# Designing a nanobody against a bacterial acetyltransferase

Our target was a bacterial acetyltransferase (GNAT) family protein.

Target sequence: MKIDEVTFEIDSGLDVADVLALYRSAGWWEEGDDESAIPDILAGSWAVCAVRSQGRLIGIGRVLSDGRSDAYIQDIVVLSEFRGQGLGAQLVCFLRDHCVRQGLRWIGLVAEPGTQDFYERLGFRPLVGFIPMRLKQEH

Starting nanobody, numbered sequentially along the chain: QVQLQESGGGLVQAGGSLRLSCAASGSLDDDDSVGWYRQAPGKQRELVAVIFFGGGFAADSVKGRFTISRDNAKNTVYLQMDSLRPEDTAVYYCNALVYNEPVKEYWGQGTQVTVSS

Backbone model:
Amino acid sequence: MKIDEVTFEIDSGLDVADVLALYRSAGWWEEGDDESAIPDILAGSWAVCAVRSQGRLIGIGRVLSDGRSDAYIQDIVVLSEFRGQGLGAQLVCFLRDHCVRQGLRWIGLVAEPGTQDFYERLGFRPLVGFIPMRLKQEH
Amino acid sequence: QVQLQESGGGLVQAGGSLRLSCAASGSLDDDDSVGWYRQAPGKQRELVAVIFFGGGFAADSVKGRFTISRDNAKNTVYLQMDSLRPEDTAVYYCNALVYNEPVKEYWGQGTQVTVSS
Repeated sequence: MKIDEVTFEIDSGLDVADVLALYRSAGWWEEGDDESAIPDILAGSWAVCAVRSQGRLIGIGRVLSDGRSDAYIQDIVVLSEFRGQGLGAQLVCFLRDHCVRQGLRWIGLVAEPGTQDFYERLGFRPLVGFIPMRLKQEH
Repeated sequence: QVQLQESGGGLVQAGGSLRLSCAASGSLDDDDSVGWYRQAPGKQRELVAVIFFGGGFAADSVKGRFTISRDNAKNTVYLQMDSLRPEDTAVYYCNALVYNEPVKEYWGQGTQVTVSS
């Protein structure tokens, strides 16, 4: 796929069905989950970048922030058939640059295992001595 | 420090082509972003195209007509502008986000592009 056939746009007016398909492709959506959460997730995000090919939504990424202090990049996903072409890196760079241009200087993320080198090439560094933590859950 | 120097602007007839160059002092790494913005009289500055990782994208208004590229040996980024239209008339600015610690933004002084009917 040619790079000039793909668009990146900050947009919060995404179709719920399209976003749901992306979340399912990433394994982030279980049967029975409430679809009405998707509009809330999008509306609660300070920025959402849509990646489209010929009008089709093929990837998203979002930023949680108050717009003034910290920014957290989350939910970077590209449909499996479009992976391996650098779109994930471009999506992260787009959001990173957007945050910087909007005045946000503390831009973080939690990298999945095995992805440290990917993010380091994009200008991220580990927070040495910090430990990511989450509340215990049943599963 | 990075300094950006644009060149290649000028007057061209509609349908014509121009190539803008942005020469950078100092090295730009793969994690840096280099792009072109433009500002027409009375309008806000808008993104035209950006390059990173050897990949890039262009704004919808110029997609298919403008191509951004990078020559690492010359430390220069190019904007090839084809099929120019009068509405492309603007001052074109090179911009770089250099991801050192801290991240810094650099702007060139701009180069005028004028597209006549």

Every structure and binding outcome here was a computed prediction, with nothing measured.

## 1. Phe53Tyr + Phe57Leu + Asn95Leu + Tyr99Trp

For predicted binding, Phe53Tyr + Phe57Leu + Asn95Leu + Tyr99Trp was severely detrimental compared with the starting nanobody, our first template.

Consider what these residues had been doing. The binder's Phe53 had rested against target Ala89, Arg121 and Leu122, and its Phe57 against target Phe8 and Phe94. Its Asn95 had hydrogen-bonded to target Arg101, and its Tyr99 to target Arg96 and Asp97. The new design could not be placed reliably, and we cannot blame any one mutation. The template stayed.

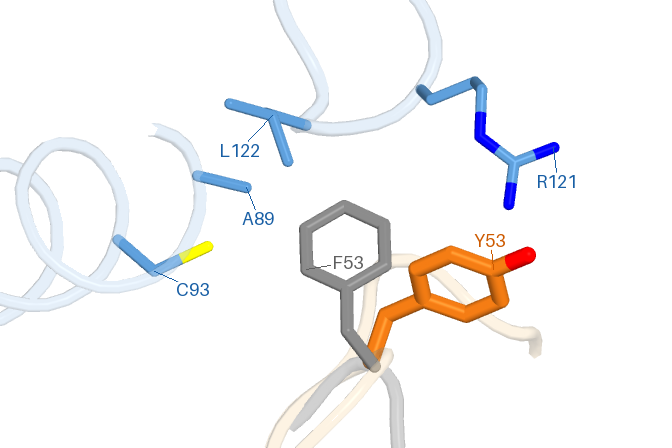
Phe53Tyr overlaid on the earlier pose, with the old side chain gray, the new one orange, and target Ala89, Cys93, Arg121 and Leu122 blue. Here and below, any dashes link polar atoms that lie close in one sampled model; the text goes by what most predictions agree on, which may be fewer bonds.

## 2. Asp32Gly

Asp32Gly, when placed in the template, shifted predicted binding unfavorably. This CDR1 aspartate had only grazed target Arg96, yet with glycine there the nanobody's position became uncertain. So faint a contact hardly explains the loss, although glycine may have loosened the loop. Asp32 was retained.

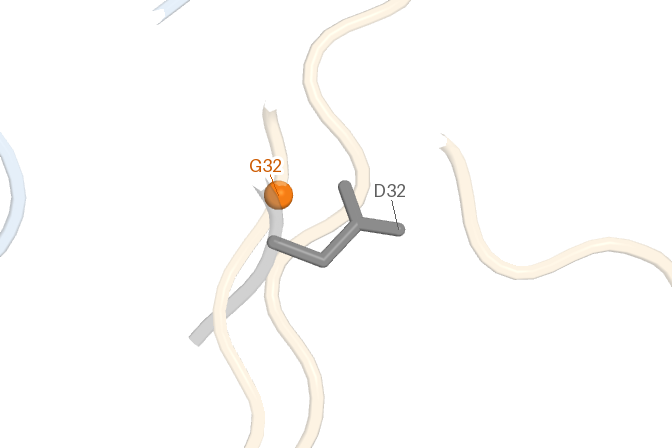
Asp32Gly, with no target residue near enough to draw.

## 3. Asp31Asn

Put simply, Asp31Asn was predicted to make this binder stick more tightly. In CDR1, asparagine kept the backbone hydrogen bond to target Arg96 and the packing against Leu122, while contact with target Gly123 lapsed. Elsewhere, binder Ala58 picked up target Ile3.

The local contacts offered no clear reason for the gain. Perhaps a neutral side chain of similar shape suited a loop crowded with aspartates. This design became the template.

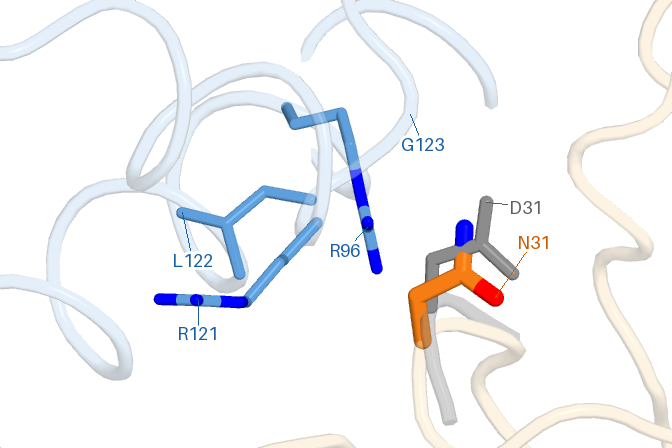
Asp31Asn beside target Arg96, Arg121, Leu122 and Gly123.

## 4. Phe57Thr

Next came Phe57Thr, and its computed consequence was that binding held about level. In CDR2, phenylalanine had touched both Phe8 and Phe94 of the target, whereas threonine reached only Phe8. Binder Gly54 also lost its backbone hydrogen bond to target Gln90, and binder Ala58 lost target Ile3. Apparently a large ring was dispensable here, even facing two aromatic partners. The template was unchanged.

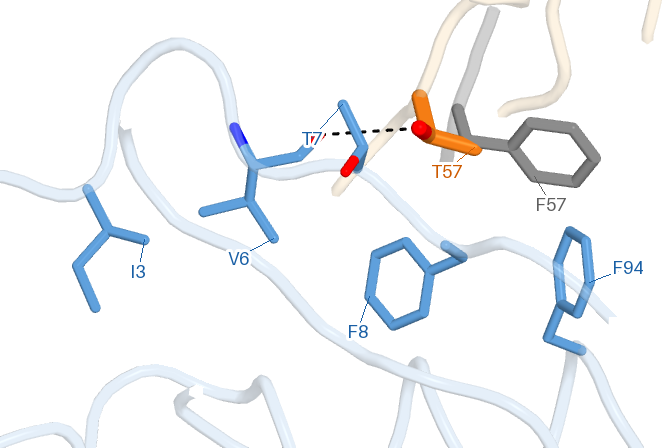
Phe57Thr with target Ile3, Val6, Thr7, Phe8 and Phe94.

## 5. Gly55Leu

Gly55Leu strengthened modelled binding. Glycine, with no side chain, had merely brushed target Met1 and Gln90. Leucine reached out from CDR2 to pack against target Phe8 and Gln90, plausibly burying surface that glycine had left open.

Notice that the pose shifted too. Binder Asn31 added a hydrogen bond to target Arg96, and binder Ser33 traded its bond to Arg96 for one to target Arg101. Binder Phe52 exchanged target Gln90 for Phe94, and binder Tyr37 stopped packing against Arg101. Some of the benefit may have come from this resettling. The new template carried Asp31Asn + Gly55Leu.

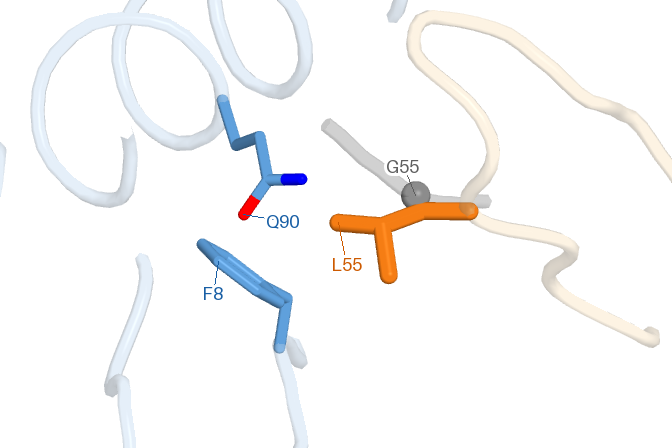
Gly55Leu with target Phe8 and Gln90, the old binder overlaid on the new pose.

## 6. Leu55Tyr

For predicted binding, Leu55Tyr was roughly neutral. Tyrosine stayed against target Gln90 but gave up Phe8. The position therefore seemed to accept either an aliphatic or an aromatic side chain, and the Phe8 contact alone probably did not explain leucine's advantage over glycine. Leucine remained in the template.

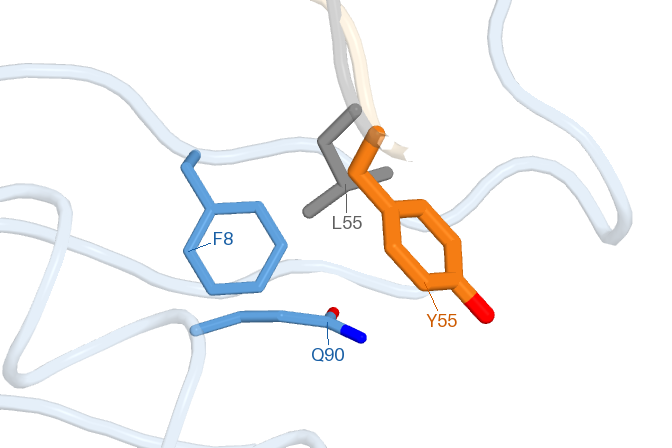
Leu55Tyr next to target Phe8 and Gln90.

## 7. Asn31Ala

Asn31Ala, introduced into the template, shifted expected binding sharply for the worse. Asparagine had held target Arg96 through both backbone and side chain, and had leaned on target Leu122. With alanine, no dependable pose emerged.

Now, alanine has the same backbone, so the side chain presumably mattered. Aspartate and asparagine had both supported an interface, which suggests a need for a polar group of about their size. Asn31 stayed.

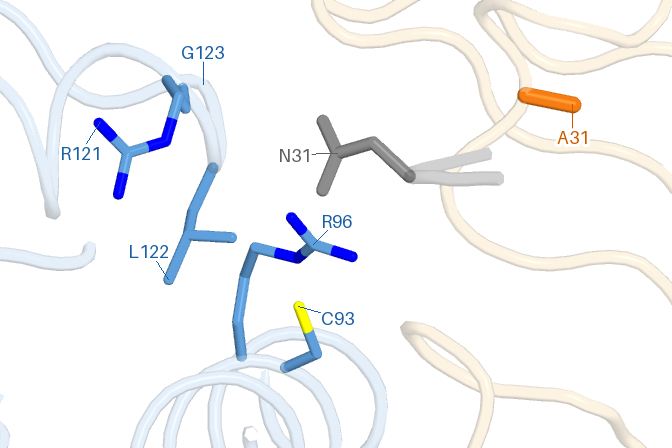
Asn31Ala overlaid on the earlier pose, with target Cys93, Arg96, Arg121, Leu122 and Gly123.

## 8. Asn31Ser + Phe52Val + Phe53Ile + Tyr99Arg

In plain terms, Asn31Ser + Phe52Val + Phe53Ile + Tyr99Arg made the modelled binder stick far less tightly. Binder Phe52 had covered target Cys93, Phe94 and Asp97, while binder Phe53 had lain against target Cys93 and Leu122.

Both rings went, position 31 was shortened, and a positive charge replaced the tyrosine beside target Arg96. Lost packing and repulsion are both reasonable suspects, but the design had no trustworthy pose and the causes could not be separated. It was set aside.

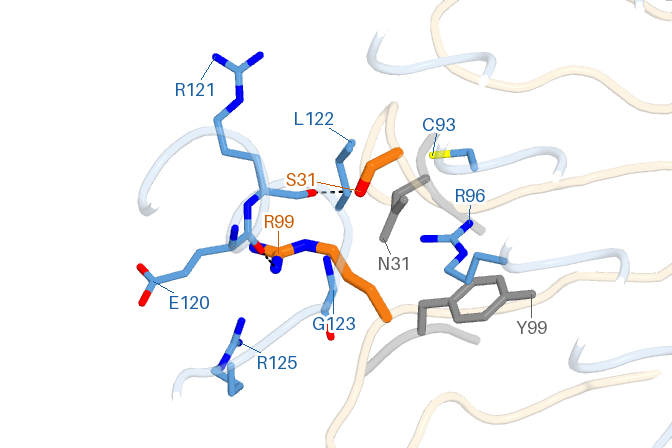
Tyr99Arg and Asn31Ser with target residues including Cys93, Arg96, Leu122 and Arg125.

## 9. Asn31Phe + Phe53Tyr + Leu55Ile + Glu101Leu

As for Asn31Phe + Phe53Tyr + Leu55Ile + Glu101Leu, the predicted consequence was that binding worsened greatly. The binder's Glu101, in CDR3, had formed a salt bridge with target Arg125, which leucine cannot do. Nor can phenylalanine reproduce the side-chain hydrogen bond from binder Asn31 to target Arg96. Those losses may have contributed, as may the two CDR2 mutations, but the complex was too uncertain to say. The template stood.

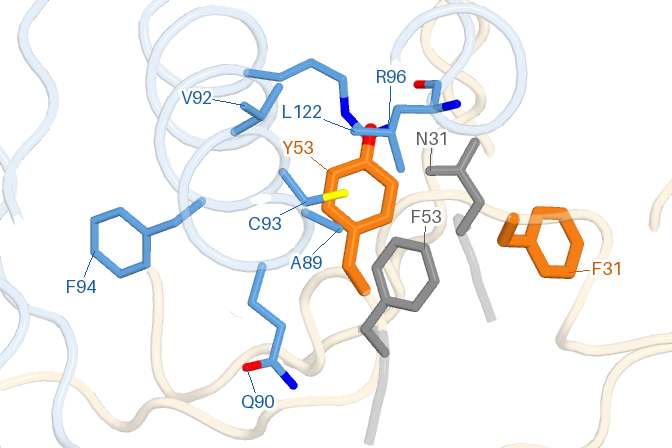
Phe53Tyr and Asn31Phe overlaid on the earlier pose, near target Gln90, Cys93, Arg96 and Leu122.

## 10. Asn95Tyr

Asn95Tyr weakened computed binding. At the base of CDR3, asparagine had hydrogen-bonded to target Arg101, whereas tyrosine found no lasting partner. Binder Ser33 and Leu97 also let go of Arg101, and binder Asn31 lost a hydrogen bond to target Arg96.

New packing, of binder Phe52 against target Gln90 and binder Tyr99 against target Asp97, did not compensate. The bulky ring likely disturbed the cluster around Arg101. Asparagine was kept.

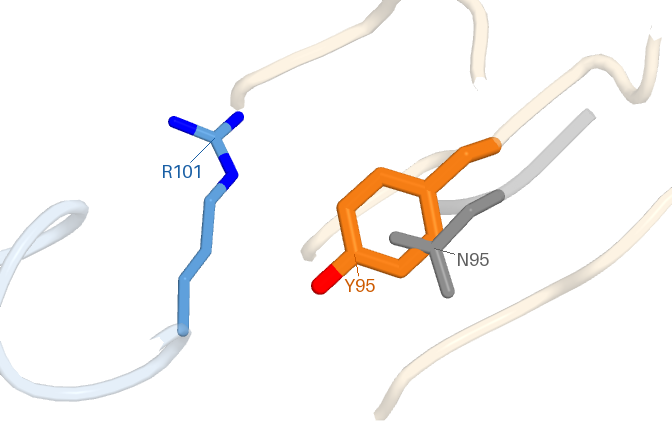
Asn95Tyr and target Arg101.

## 11. Val34Asp

For modelled binding, Val34Asp was essentially neutral. You might expect an acid near target Arg101 to form a salt bridge, but valine and aspartate alike made only glancing contact from this CDR1 position. An opposite charge evidently needs the right geometry to help. The mutation was not carried forward.

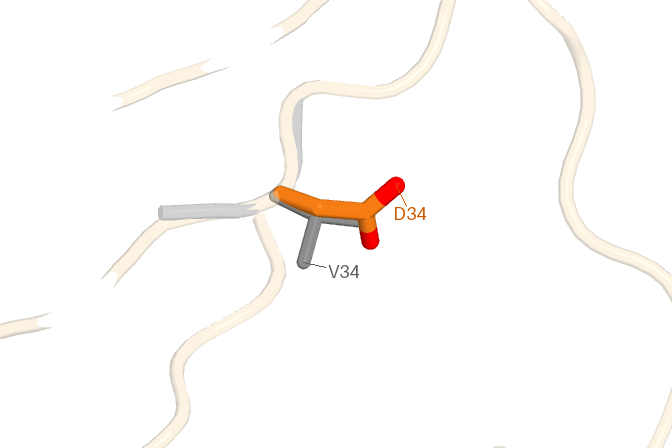
Val34Asp, with no target residue within drawing range.

## 12. Tyr99Phe

Tyr99Phe, placed in the template, left predicted binding about where it was. Removing the hydroxyl from this CDR3 ring cost the hydrogen bond to target Asp97, and contact with target Val100 went too. The ring still lay against target Arg96, suggesting that this packing was the more useful part of its job. The template kept tyrosine.

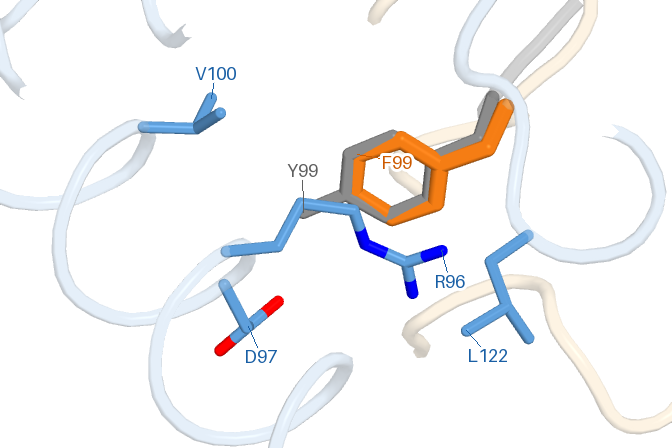
Tyr99Phe among target Arg96, Asp97, Val100 and Leu122.

## 13. Ser33Tyr + Phe52Trp + Phe57Ser + Leu97Val

Simply put, Ser33Tyr + Phe52Trp + Phe57Ser + Leu97Val was expected to make the binder stick much more weakly. Binder Ser33 had hydrogen-bonded to target Asp97 and Arg101, with binder Phe52 against the same helix, so enlarging both may have caused crowding. Meanwhile, binder Leu97, which had touched target Val100 and Arg101, was shortened, as was Phe57. No credible pose remained to check these ideas against, and the design was dropped.

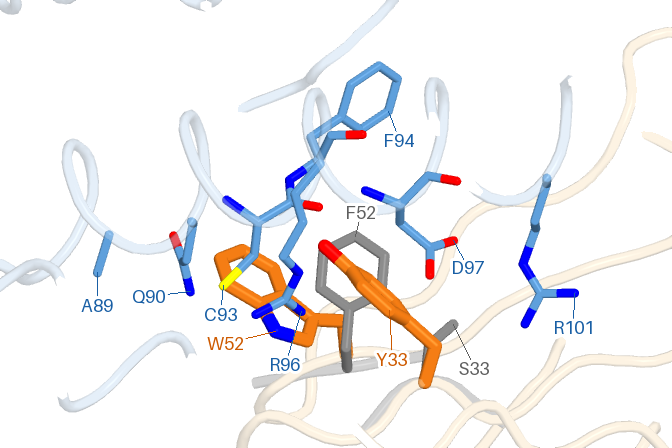
Phe52Trp and Ser33Tyr overlaid on the earlier pose, with target residues including Cys93, Phe94, Asp97 and Arg101.

## 14. Ser33Asp + Phe52Ser + Leu97Lys + Tyr99Arg

That brings us to Ser33Asp + Phe52Ser + Leu97Lys + Tyr99Arg: computed binding worsened drastically. Think about the charges. In the template's pose, binder Asp33 would have faced target Asp97, binder Lys97 target Arg101, and binder Arg99 target Arg96. Each pairs like with like, and the Phe52 ring was gone besides. Repulsion is only an inference, since this design found no convincing position. The template remained.

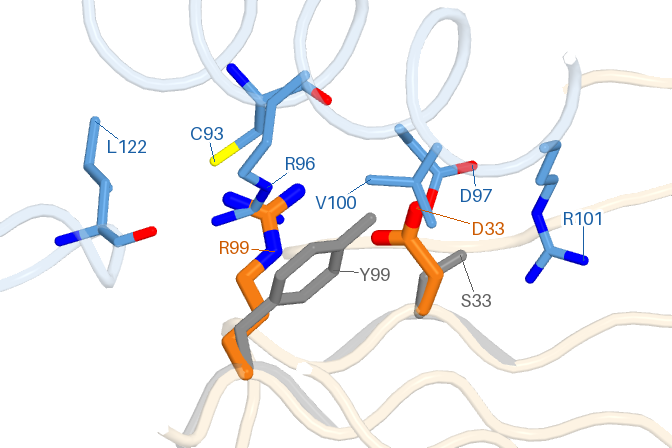
Tyr99Arg and Ser33Asp overlaid on the earlier pose, near target Arg96, Asp97, Val100 and Arg101.

## 15. Phe53Ile + Phe57Thr + Tyr99Phe + Pro102Gly

Phe53Ile + Phe57Thr + Tyr99Phe + Pro102Gly strengthened predicted binding. Binder Ile53 preserved the backbone hydrogen bond to target Gln90 and the contact with Cys93, and packed against Gln90 in place of Leu122. Binder Thr57 retained only target Phe94, and binder Phe99 only target Arg96. Gly102, like the proline before it, made no persistent contact.

Elsewhere, binder Leu55 gained target Phe94 and binder Val103 gained target Val100, while the salt bridge from binder Glu101 to target Arg125 disappeared. Phe57Thr and Tyr99Phe had each been neutral alone, so the gain may have come from the other mutations or from the combination. All four entered the template.

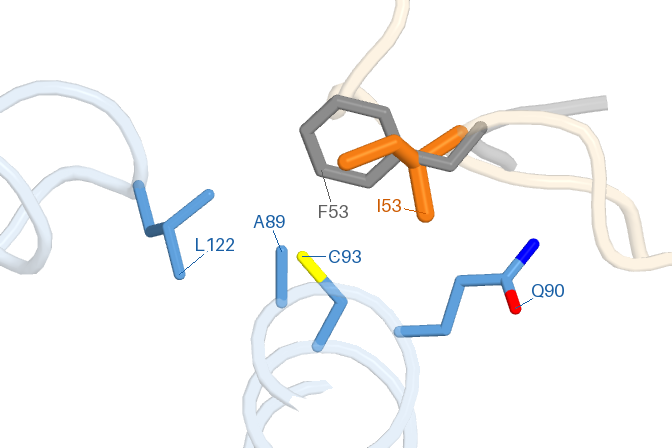
Phe53Ile with target Ala89, Gln90, Cys93 and Leu122.

## 16. Ser33Gln

For expected binding, Ser33Gln was strongly detrimental. Serine had bridged target Asp97 and Arg101. Glutamine hydrogen-bonded to target Arg96 instead, and the nanobody adopted a different pose. Both side chains are polar, so glutamine was probably too long for the site. Serine stayed.

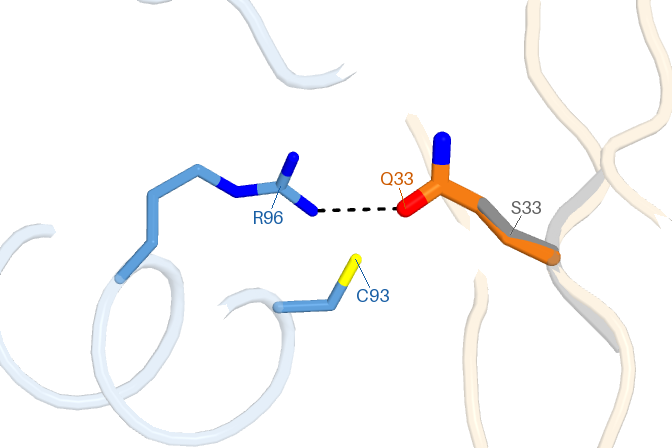
Ser33Gln with target Cys93 and Arg96, the old binder overlaid on the new pose.

## What the predictions favored

The best overall was design 15, carrying Asp31Asn + Phe53Ile + Gly55Leu + Phe57Thr + Tyr99Phe + Pro102Gly. Its interface was confidently modelled, and its predicted binding was far better than the starting nanobody's.

Final sequence: QVQLQESGGGLVQAGGSLRLSCAASGSLDDNDSVGWYRQAPGKQRELVAVIFIGLGTAADSVKGRFTISRDNAKNTVYLQMDSLRPEDTAVYYCNALVFNEGVKEYWGQGTQVTVSS

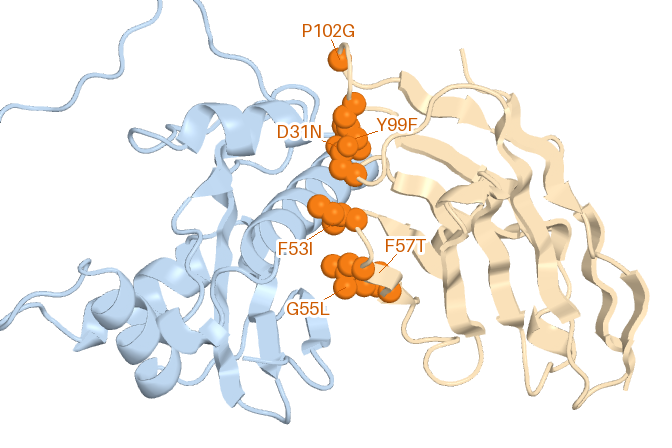
The final complex, with the target pale blue, the binder pale orange and the side chains that differ from the start as orange spheres.

So what did this target want? Around its Arg96, Asp97 and Arg101, the predictions favored compact, neutral, polar side chains: asparagine at binder position 31, serine at 33 and asparagine at 95. Framework Tyr37 also hydrogen-bonded to Arg101, though it was never varied.

Around target Phe8, Gln90, Cys93 and Phe94, they favored hydrophobic packing from CDR2: phenylalanine at 52, isoleucine or phenylalanine at 53, and a substantial side chain such as leucine or tyrosine at 55. Threonine sufficed at 57. In CDR3, either tyrosine or phenylalanine at 99 could cover target Arg96, while Leu97 and Val103 met target Val100. Positions 52, 53 and 97 changed only in combinations, so their preferences remained less certain.

The predictions argued against alanine at 31, glycine at 32, and longer or bulkier residues at 33 and 95. More tentatively, they argued against placing like charges opposite the target's Arg96, Asp97 and Arg101.